User: The target is a HEAT repeat domain-containing protein from Bacteroidota.

Target sequence: MIHEIRKQLIDLARSKTTWSYSQLNNQLQLNLNFDDPSHRKLIGEWLGDISLHEYEKERPLLSALIIHKGKDKEQGDGFYKLCQDIYNKNWEDLKANKKFEIEKITECFAFWKDNDNYKKFKEDF

Starting nanobody, numbered sequentially like the target: QLQLVESGGGLVQAGGSMRLSCAASRNTEGYVVGWHRQAPGKQRELVAKIVRVVLNYADSVKGRFTISRDNTKNTVYLQMNSLKVEDTAVYYCAAHEIMEDDAYWGQGTQVTVSS

The two are predicted to dock like this:
């Protein structure tokens, strides 16, 4: 499951695309109910684990490509809390900073559009 | 419930070394574990933290302090070298699950650096 999510995030990066949590859920048939707090935690843990793995390998945080689009204000907070843990910065300040979100998305696009990076790292998980 | 117990504090002369231990009641691999300190009359501050292999240090301790983790003993260490009087504080171990808000805290261990 988590390996399939990573592959999809790389494909999103190469096509310069972001998805909502609902799009990821539907397209990969994860069968999550986001009204269920345990399911929200599960998807957050999967995305967080992927990004932490990439960070340890000096690659961009792939989970930046899954963005919040609905009215649930807390969906997507896990990304900024991960960034707080990694960068030692206040997660609420990061969430309020639109330049930060755009920067992390752009880093993914730039890294993975490079065909040498794609060939070398697509299976490095 | 994660329980944290600090040990290794005490009195040390300036320029000396000391190692603090933070024993956890279970494996901390899914946790951010950090050392914080509070000097008299000051606010508590982060000294060092570890999440998996990522390390962060306060500027005031860089090059002198090293945080490490031994997962076989469920223990996180803070090695403190070249100690200064300014390092005198109560040192607390704290942990929270990665991406979570709620932290678990130890009771603290006193470190006193004499000149």
């Amino acid at each position: 499951m988590i390996h399939e999510i990573r592959k999809q995030l790389i494909d999103l990066a190469r096509s310069k695309t972001t998805w909502s949590y609902s799009q990821l859920n539907n397209q990969l048939q994860l069968n999550l109910n986001f009204d269920d707090p345990s399911h929200r935690k599960l998807i957050g843990e999967w995305l967080g684990d992927i990004s932490l793995h990439e960070y340890e390998k000096e690659r961009p945080l792939l989970s930046a490509l899954i963005i919040h689009k609905g009215k649930d204000k807390e969906q997507g907070d896990g990304f900024y809390k991960l960034c707080q843990d990694i960068y030692n910065k206040n997660w609420e300040d990061l969430k309020a900073n639109k330049k930060f979100e755009i920067e992390k998305i752009t880093e993914c696009f730039a890294f993975w559009k490079d065909n040498d990076n794609y060939k070398k790292f697509k299976e490095d998980f | 419930q994660l329980q944290l117990v600090e040990s290794g504090g005490g009195l040390v002369q300036a320029g000396g070394s000391m190692r603090l231990s933070c024993a956890a009641s279970r494996n901390t691999e899914g946790y951010v574990v950090g050392w914080h300190r509070q000097a008299p009359g000051k606010q508590r501050e982060l000294v060092a933290k570890i999440v998996r292999v990522v390390l962060n240090y306060a500027d005031s301790v860089k090059g002198r302090f090293t945080i490490s983790r031994d997962n076989t003993k469920n223990t996180v260490y803070l090695q403190m070298n070249s100690l200064k009087v300014e390092d005198t504080a109560v040192y607390y171990c704290a942990a929270h699950e990665i991406m979570e808000d709620d932290a678990y805290w130890g009771q603290g261990t006193q470190v006193t650096v004499s000149s």

Advisor: Every structure and outcome here comes from a computational prediction, not from an experiment.

User: What does N56Y do in the binder's CDR2?

Advisor: Predicted affinity rises, and this mutant becomes the baseline. Asn56 only grazes target Asp85, Ile86 and Asn88, whereas tyrosine lies against Asn88 and hydrogen-bonds to it. The larger, polar ring probably spans a gap that asparagine leaves open. Binder Val51 also gains contact with target Leu52.

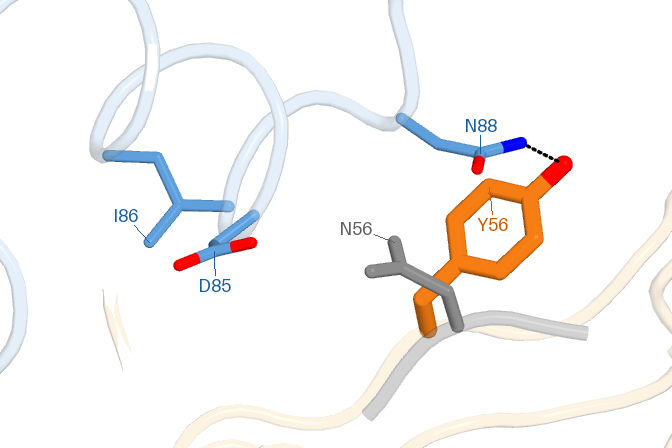
N56Y, with the old side chain in gray, the new one in orange and target Asp85, Ile86 and Asn88 in blue. Dashes in these pictures mark polar contacts in a single prediction; only those that persist from model to model count as bonds in the text.

User: How about V54K/M99E?

Advisor: Predicted affinity falls sharply. In CDR2, Lys54 keeps valine's contact with target Tyr55 and adds Glu56. In CDR3, Met99 rests against target Gly48, Gly78, Lys81 and Leu82, with a backbone hydrogen bond to Asp85. Glutamate shifts toward Gly44 and bonds to the Gly48 backbone, giving up Lys81, Leu82 and Asp85. Binder Asp101 also loses its salt bridge to target Lys81. A charge may suit methionine's niche poorly, though neither substitution is tested alone.

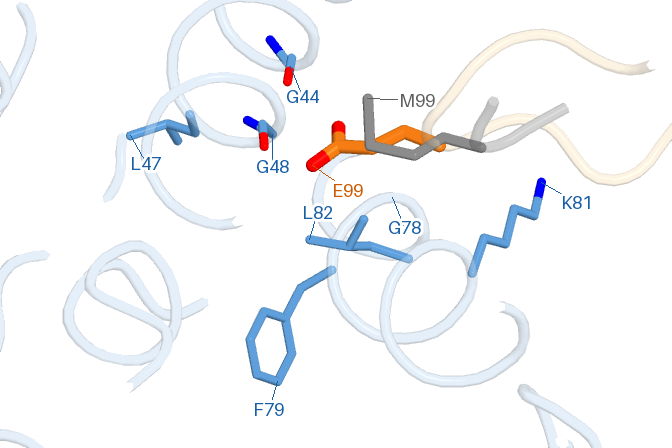
M99E among target Gly44, Gly48, Gly78, Lys81 and Leu82.

User: What happens with R52Q/E100G?

Advisor: The pair is predicted to impair binding. In CDR2, glutamine still touches target Leu52 but replaces arginine's salt bridge to Glu56 with a hydrogen bond. In CDR3, glycine removes the salt bridge from Glu100 to target Lys41. Either lost charge pairing could contribute.

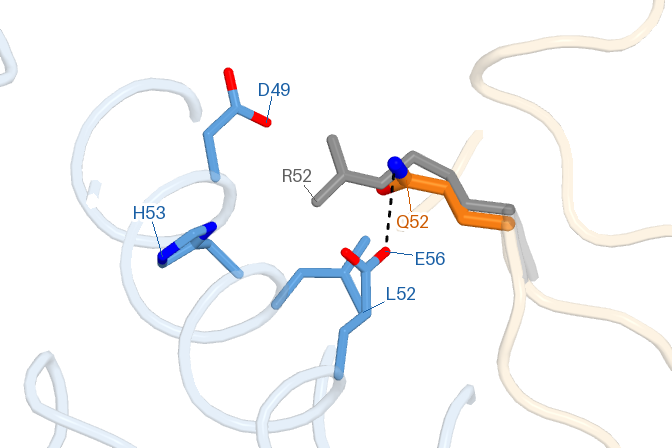
R52Q beside target Asp49, Leu52, His53 and Glu56.

User: And R52L on its own?

Advisor: Predicted affinity is much lower. Leucine touches target Glu56 but cannot pair with its charge, and contact with target Leu52 disappears. Neighbors rearrange too: binder Ile98 gains packing, while binder Tyr56 loses its hydrogen bond to target Asn88. Arginine's positive charge seems to help seat CDR2.

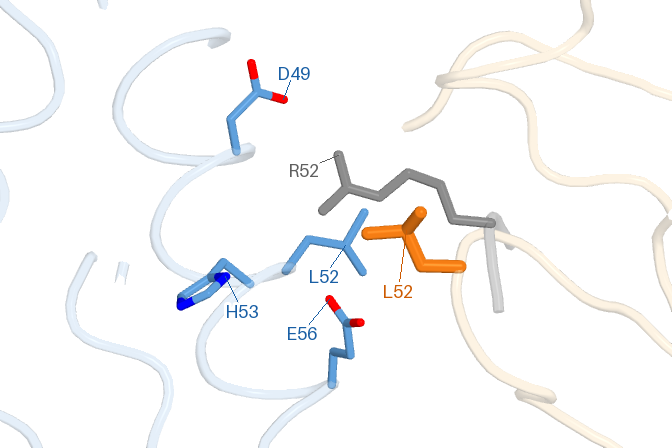
R52L with target Asp49, Leu52, His53 and Glu56.

User: What does V32K do in CDR1?

Advisor: It is predicted to impair binding severely. Val32 sits against target Asp85, so a lysine might look like a natural partner, but the mutant cannot be placed reliably on the target. There may be too little room for a long side chain, although no contacts are available to confirm that.

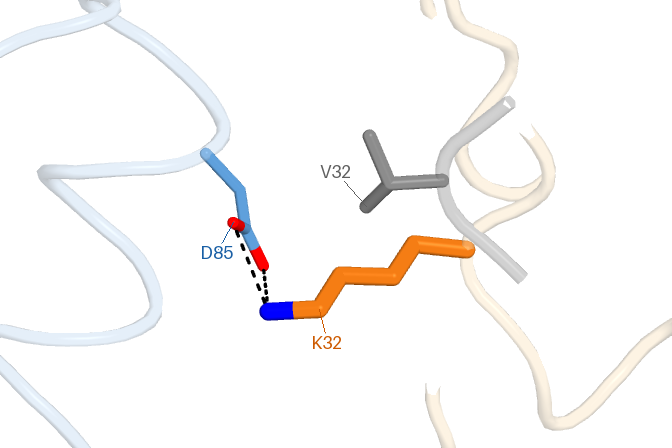
V32K next to target Asp85.

User: How does H96Y/E100V fare in CDR3?

Advisor: Predicted affinity falls steeply. In the baseline, His96 hydrogen-bonds to target Asp85 and Glu100 pairs with target Lys41. Tyrosine may be too bulky for histidine's place, and valine has no charge to offer. With no trustworthy model of this complex, their effects cannot be separated.

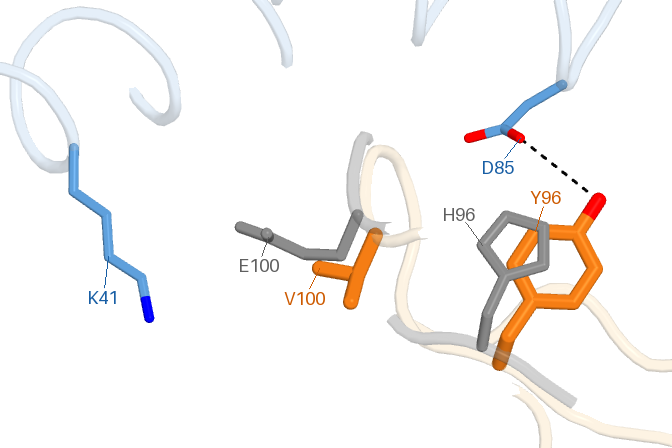
H96Y/E100V with target Lys41 and Asp85.

User: What about V53T in CDR2?

Advisor: This substitution is predicted to improve binding, and it joins N56Y in the baseline. Valine simply leans on target Glu56, while threonine hydrogen-bonds to it through both side chain and backbone. Threonine is nearly the same shape as valine, so the gain probably comes from offering a hydroxyl to the carboxylate.

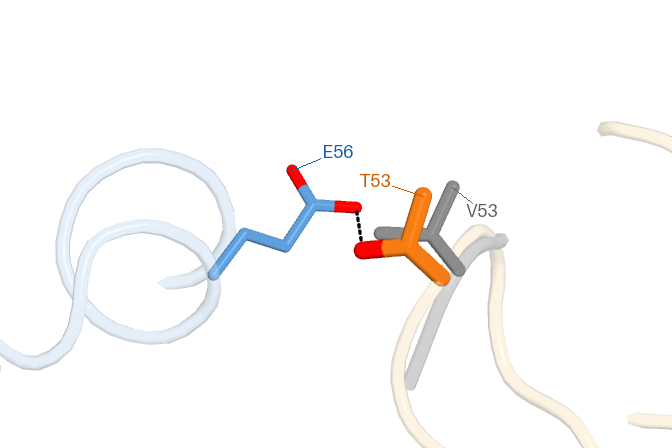
V53T beside target Glu56.

User: What is the effect of Y56Q?

Advisor: Predicted affinity is lower. Glutamine hydrogen-bonds to the backbone of target Ile86, but gives up tyrosine's packing and hydrogen bond with Asn88. A flexible amide apparently cannot stand in for the ring.

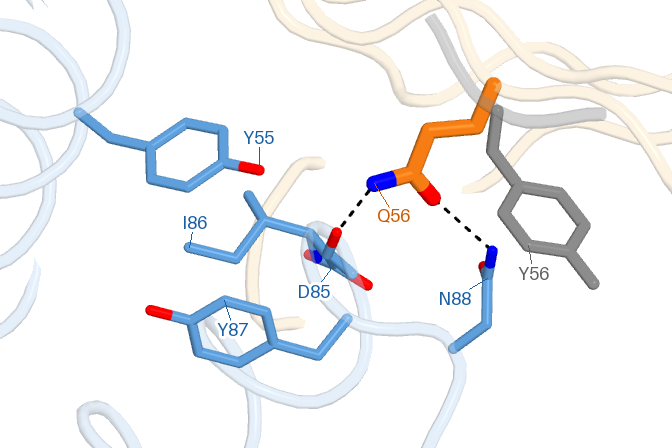
Y56Q near target Tyr55, Asp85, Ile86, Tyr87 and Asn88.

User: And K49Q/V51R, both in CDR2?

Advisor: Predicted affinity falls a long way. Lys49 normally hydrogen-bonds to target Asn88 and the backbone of Gln84 and Asp85, while Val51 meets target Leu52. Glutamine may fail to sustain that network, and arginine puts bulk and charge at a hydrophobic contact. Both ideas are tentative, because the mutant's placement is uncertain.

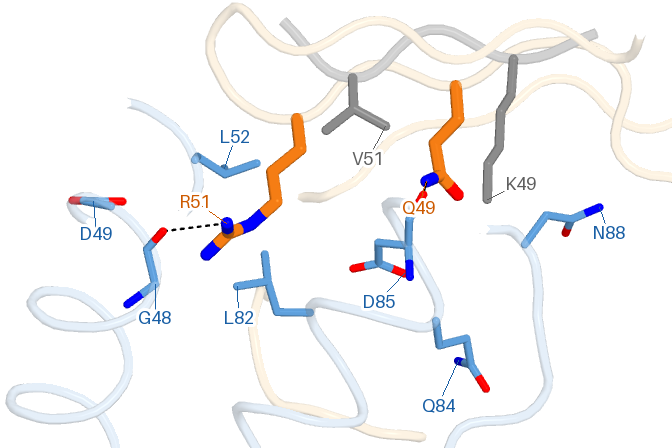
K49Q/V51R with target residues including Leu52, Gln84, Asp85 and Asn88.

User: What does R52N/I98P do?

Advisor: It is predicted to impair binding greatly. In this baseline, Arg52 forms salt bridges with target Asp49 and Glu56 and lies against Leu52. The shorter, neutral asparagine reaches only Glu56. In CDR3, Ile98 merely brushes target Leu52, Leu82 and Asp85, and proline brushes Asp85 alone. Losing arginine fits the earlier results, but proline could also constrain the loop.

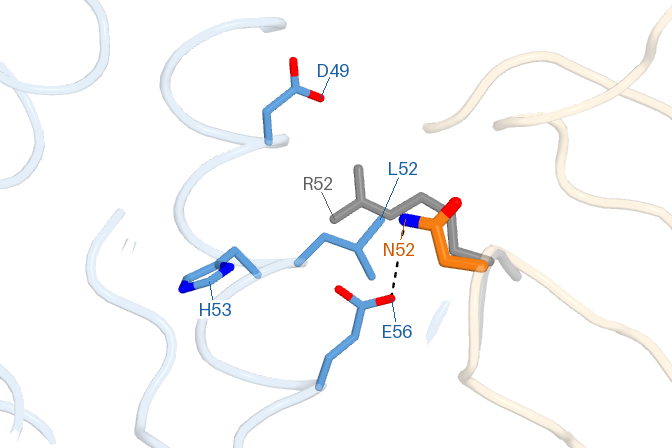
R52N facing target Asp49, Leu52, His53 and Glu56.

User: How about T53I/D101N?

Advisor: Predicted affinity falls. Isoleucine still touches target Glu56, but without threonine's hydrogen bonds. In CDR3, Asn101 gives up aspartate's salt bridge to target Lys81 and only skims Lys81, Gln84 and Trp91. Each substitution removes a polar interaction, so both may share the cost.

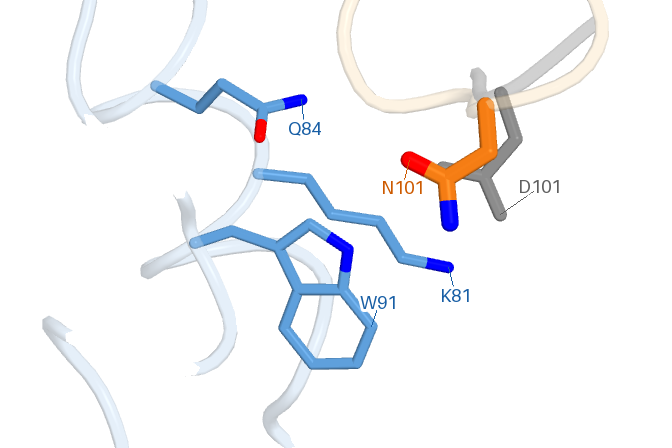
D101N near target Lys81, Gln84 and Trp91.

User: And T53N/H96G?

Advisor: This mutant's predicted affinity is far lower. Asn53 keeps the backbone hydrogen bond to target Glu56 but lacks the side-chain one. Gly96 loses histidine's bond to target Asp85 and makes no lasting contact. Glycine might also loosen CDR3, though the pair does not reveal which change matters more.

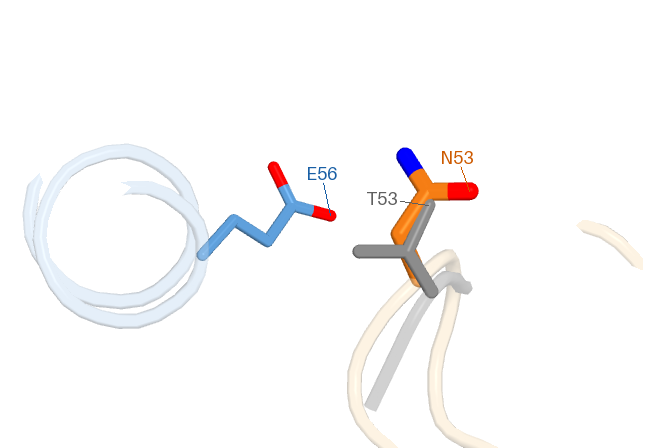
T53N next to target Glu56.

User: What happens with E100Y?

Advisor: Predicted affinity is essentially unchanged, so the baseline keeps Glu100. Tyrosine trades the salt bridge with target Lys41 for packing against that residue and a hydrogen bond to target Glu45, which binder Met99 now touches too. The new contacts seem to offset the lost one.

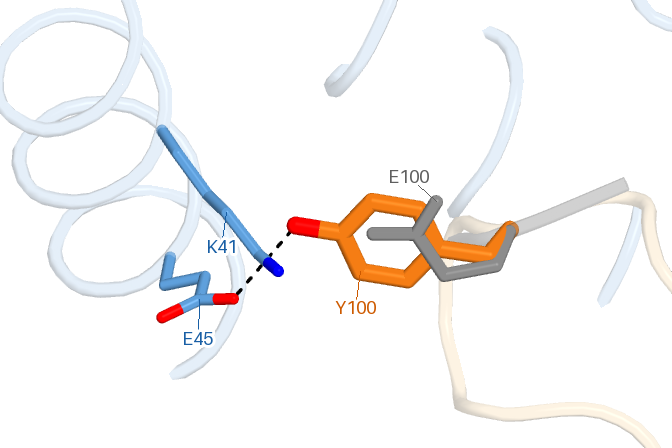
E100Y with target Lys41 and Glu45.

User: What about Y56L/I98V?

Advisor: Predicted affinity falls markedly. Leu56 settles against target Ile86 and abandons Asn88, and Val98 loses isoleucine's faint contacts. Binder Lys49 also loses its hydrogen bonds to target Asn88 and the Gln84 backbone. Tyr56 may support that neighboring network, but a contribution from I98V cannot be excluded.

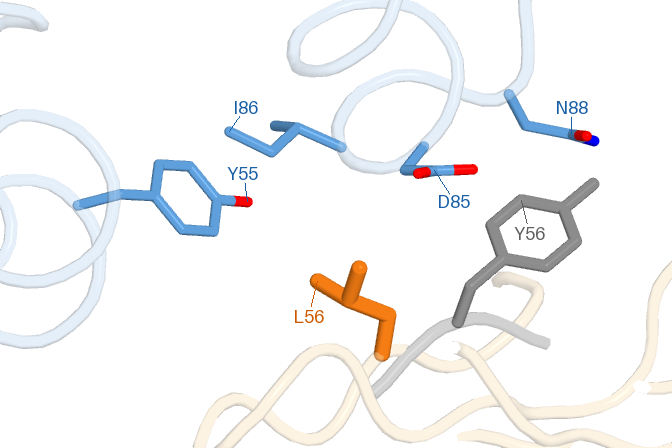
Y56L among target Tyr55, Asp85, Ile86 and Asn88.

User: How does E29I/D101L fare?

Advisor: Predicted affinity is higher, and both substitutions enter the baseline. Leu101 gives up the salt bridge to target Lys81 and instead nestles against Lys81 and Trp91, whose aliphatic stem and aromatic ring plausibly suit a hydrophobic partner. Position 29, in CDR1, has no persistent target contact before or after. The contacts point toward Leu101, but E29I also removes a negative charge, and neither is tested alone.

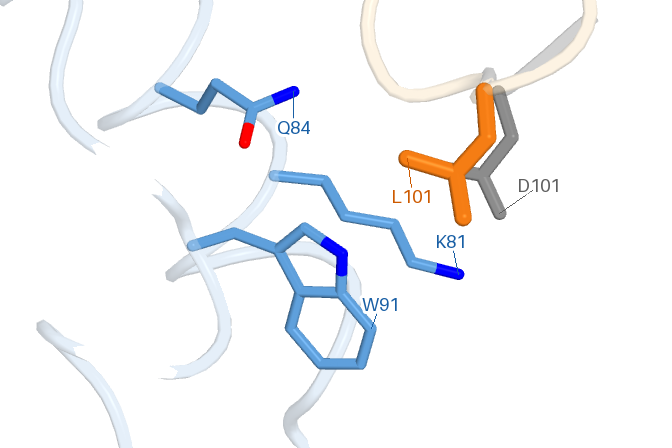
D101L beside target Lys81, Gln84 and Trp91.

User: What does V32R/R52Q do?

Advisor: It is predicted to impair binding heavily. No dependable arrangement of the complex emerges, so only the old contacts offer clues. A long, charged residue again replaces Val32 beside target Asp85, and glutamine cannot reproduce the salt bridges from Arg52 to target Asp49 and Glu56.

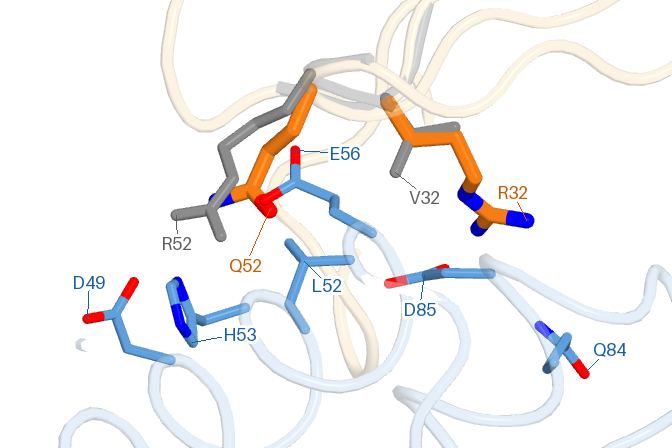
V32R/R52Q laid onto the earlier design's pose, with target Asp49, Leu52, His53, Glu56, Gln84 and Asp85.

User: And M99G?

Advisor: Predicted affinity is lower. Glycine preserves the backbone hydrogen bond to target Asp85, but methionine's packing against Glu45, Gly48, Gly78, Lys81 and Leu82 vanishes. The target's helical glycines probably leave a hollow that a long, nonpolar side chain fills. A salt bridge gained between binder Glu97 and target Lys41 does not make up the difference.

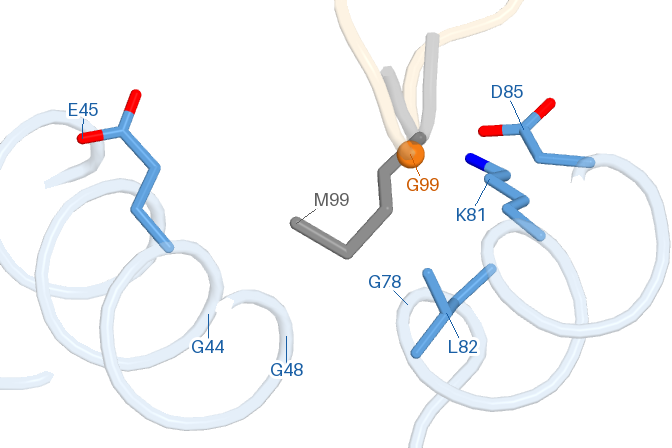
M99G among target Glu45, Gly48, Gly78, Lys81, Leu82 and Asp85.

User: What does R52L do on the present baseline?

Advisor: Predicted affinity again falls sharply. This time leucine touches both target Leu52 and Glu56, yet the salt bridges to Asp49 and Glu56 are gone, and binder Lys49 loses its hydrogen bond to target Asn88. Packing alone appears insufficient at this acidic patch.

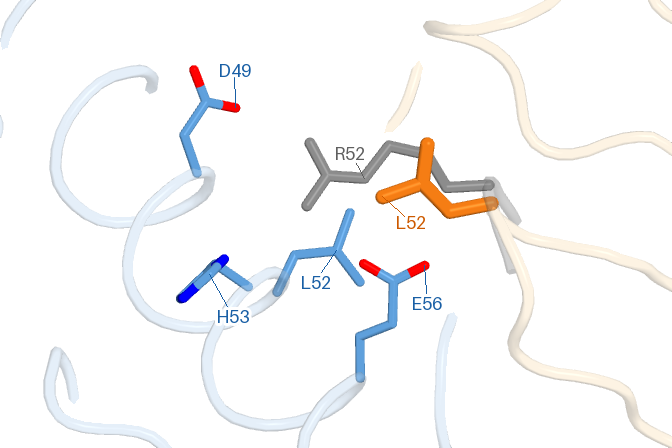
R52L alongside target Asp49, Leu52, His53 and Glu56.

User: How about Y56H?

Advisor: Predicted affinity stays about level, and Tyr56 remains in the baseline. Like tyrosine, histidine both lies against target Asn88 and hydrogen-bonds to it. Asparagine, glutamine and leucine do not, which suggests that the useful feature is a flat ring with a polar group.

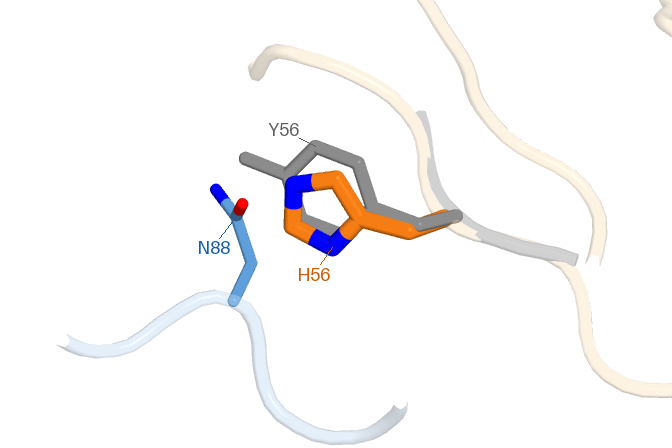
Y56H next to target Asn88.

User: Which design is best overall?

Advisor: The mutant carrying E29I/V53T/N56Y/D101L, which has a confidently modelled interface and a far higher predicted affinity than the start.

Its sequence: QLQLVESGGGLVQAGGSMRLSCAASRNTIGYVVGWHRQAPGKQRELVAKIVRTVLYYADSVKGRFTISRDNTKNTVYLQMNSLKVEDTAVYYCAAHEIMELDAYWGQGTQVTVSS

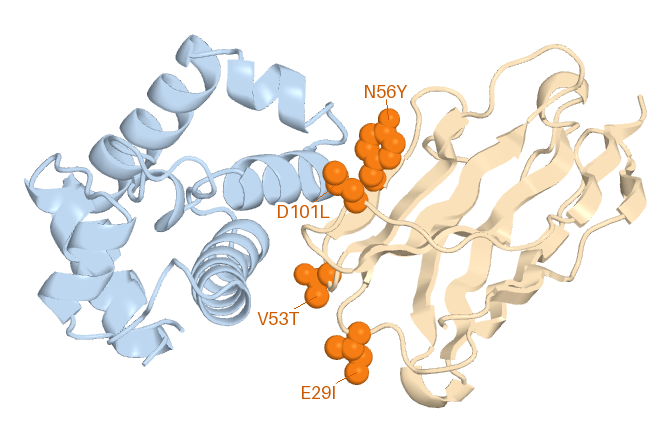
The whole final complex, with the target in pale blue, the binder in pale orange and the side chains of E29I/V53T/N56Y/D101L as orange spheres.

User: What does this target want from a binder?

Advisor: The predictions favor a CDR2 that meets this largely helical surface with charge and hydrogen bonds. They call for arginine at binder position 52 to pair with target Asp49 and Glu56, a small hydroxyl side chain at 53 for Glu56, and tyrosine or histidine at 56 for target Asn88. Binder Lys49 and His96 bond around target Asp85 and look worth keeping, although each is changed only alongside another residue.

In CDR3, they favor a long, nonpolar side chain such as methionine at 99, over target Gly48 and Gly78. Leucine at 101, against target Lys81 and Trp91, is favored in combination with E29I. Position 100 accepts either glutamate or tyrosine beside target Lys41.

They disfavor long, positive side chains in place of binder Val32, neutral replacements for Arg52, removing the Met99 side chain or probably making it acidic, and residues at 56 that let go of target Asn88.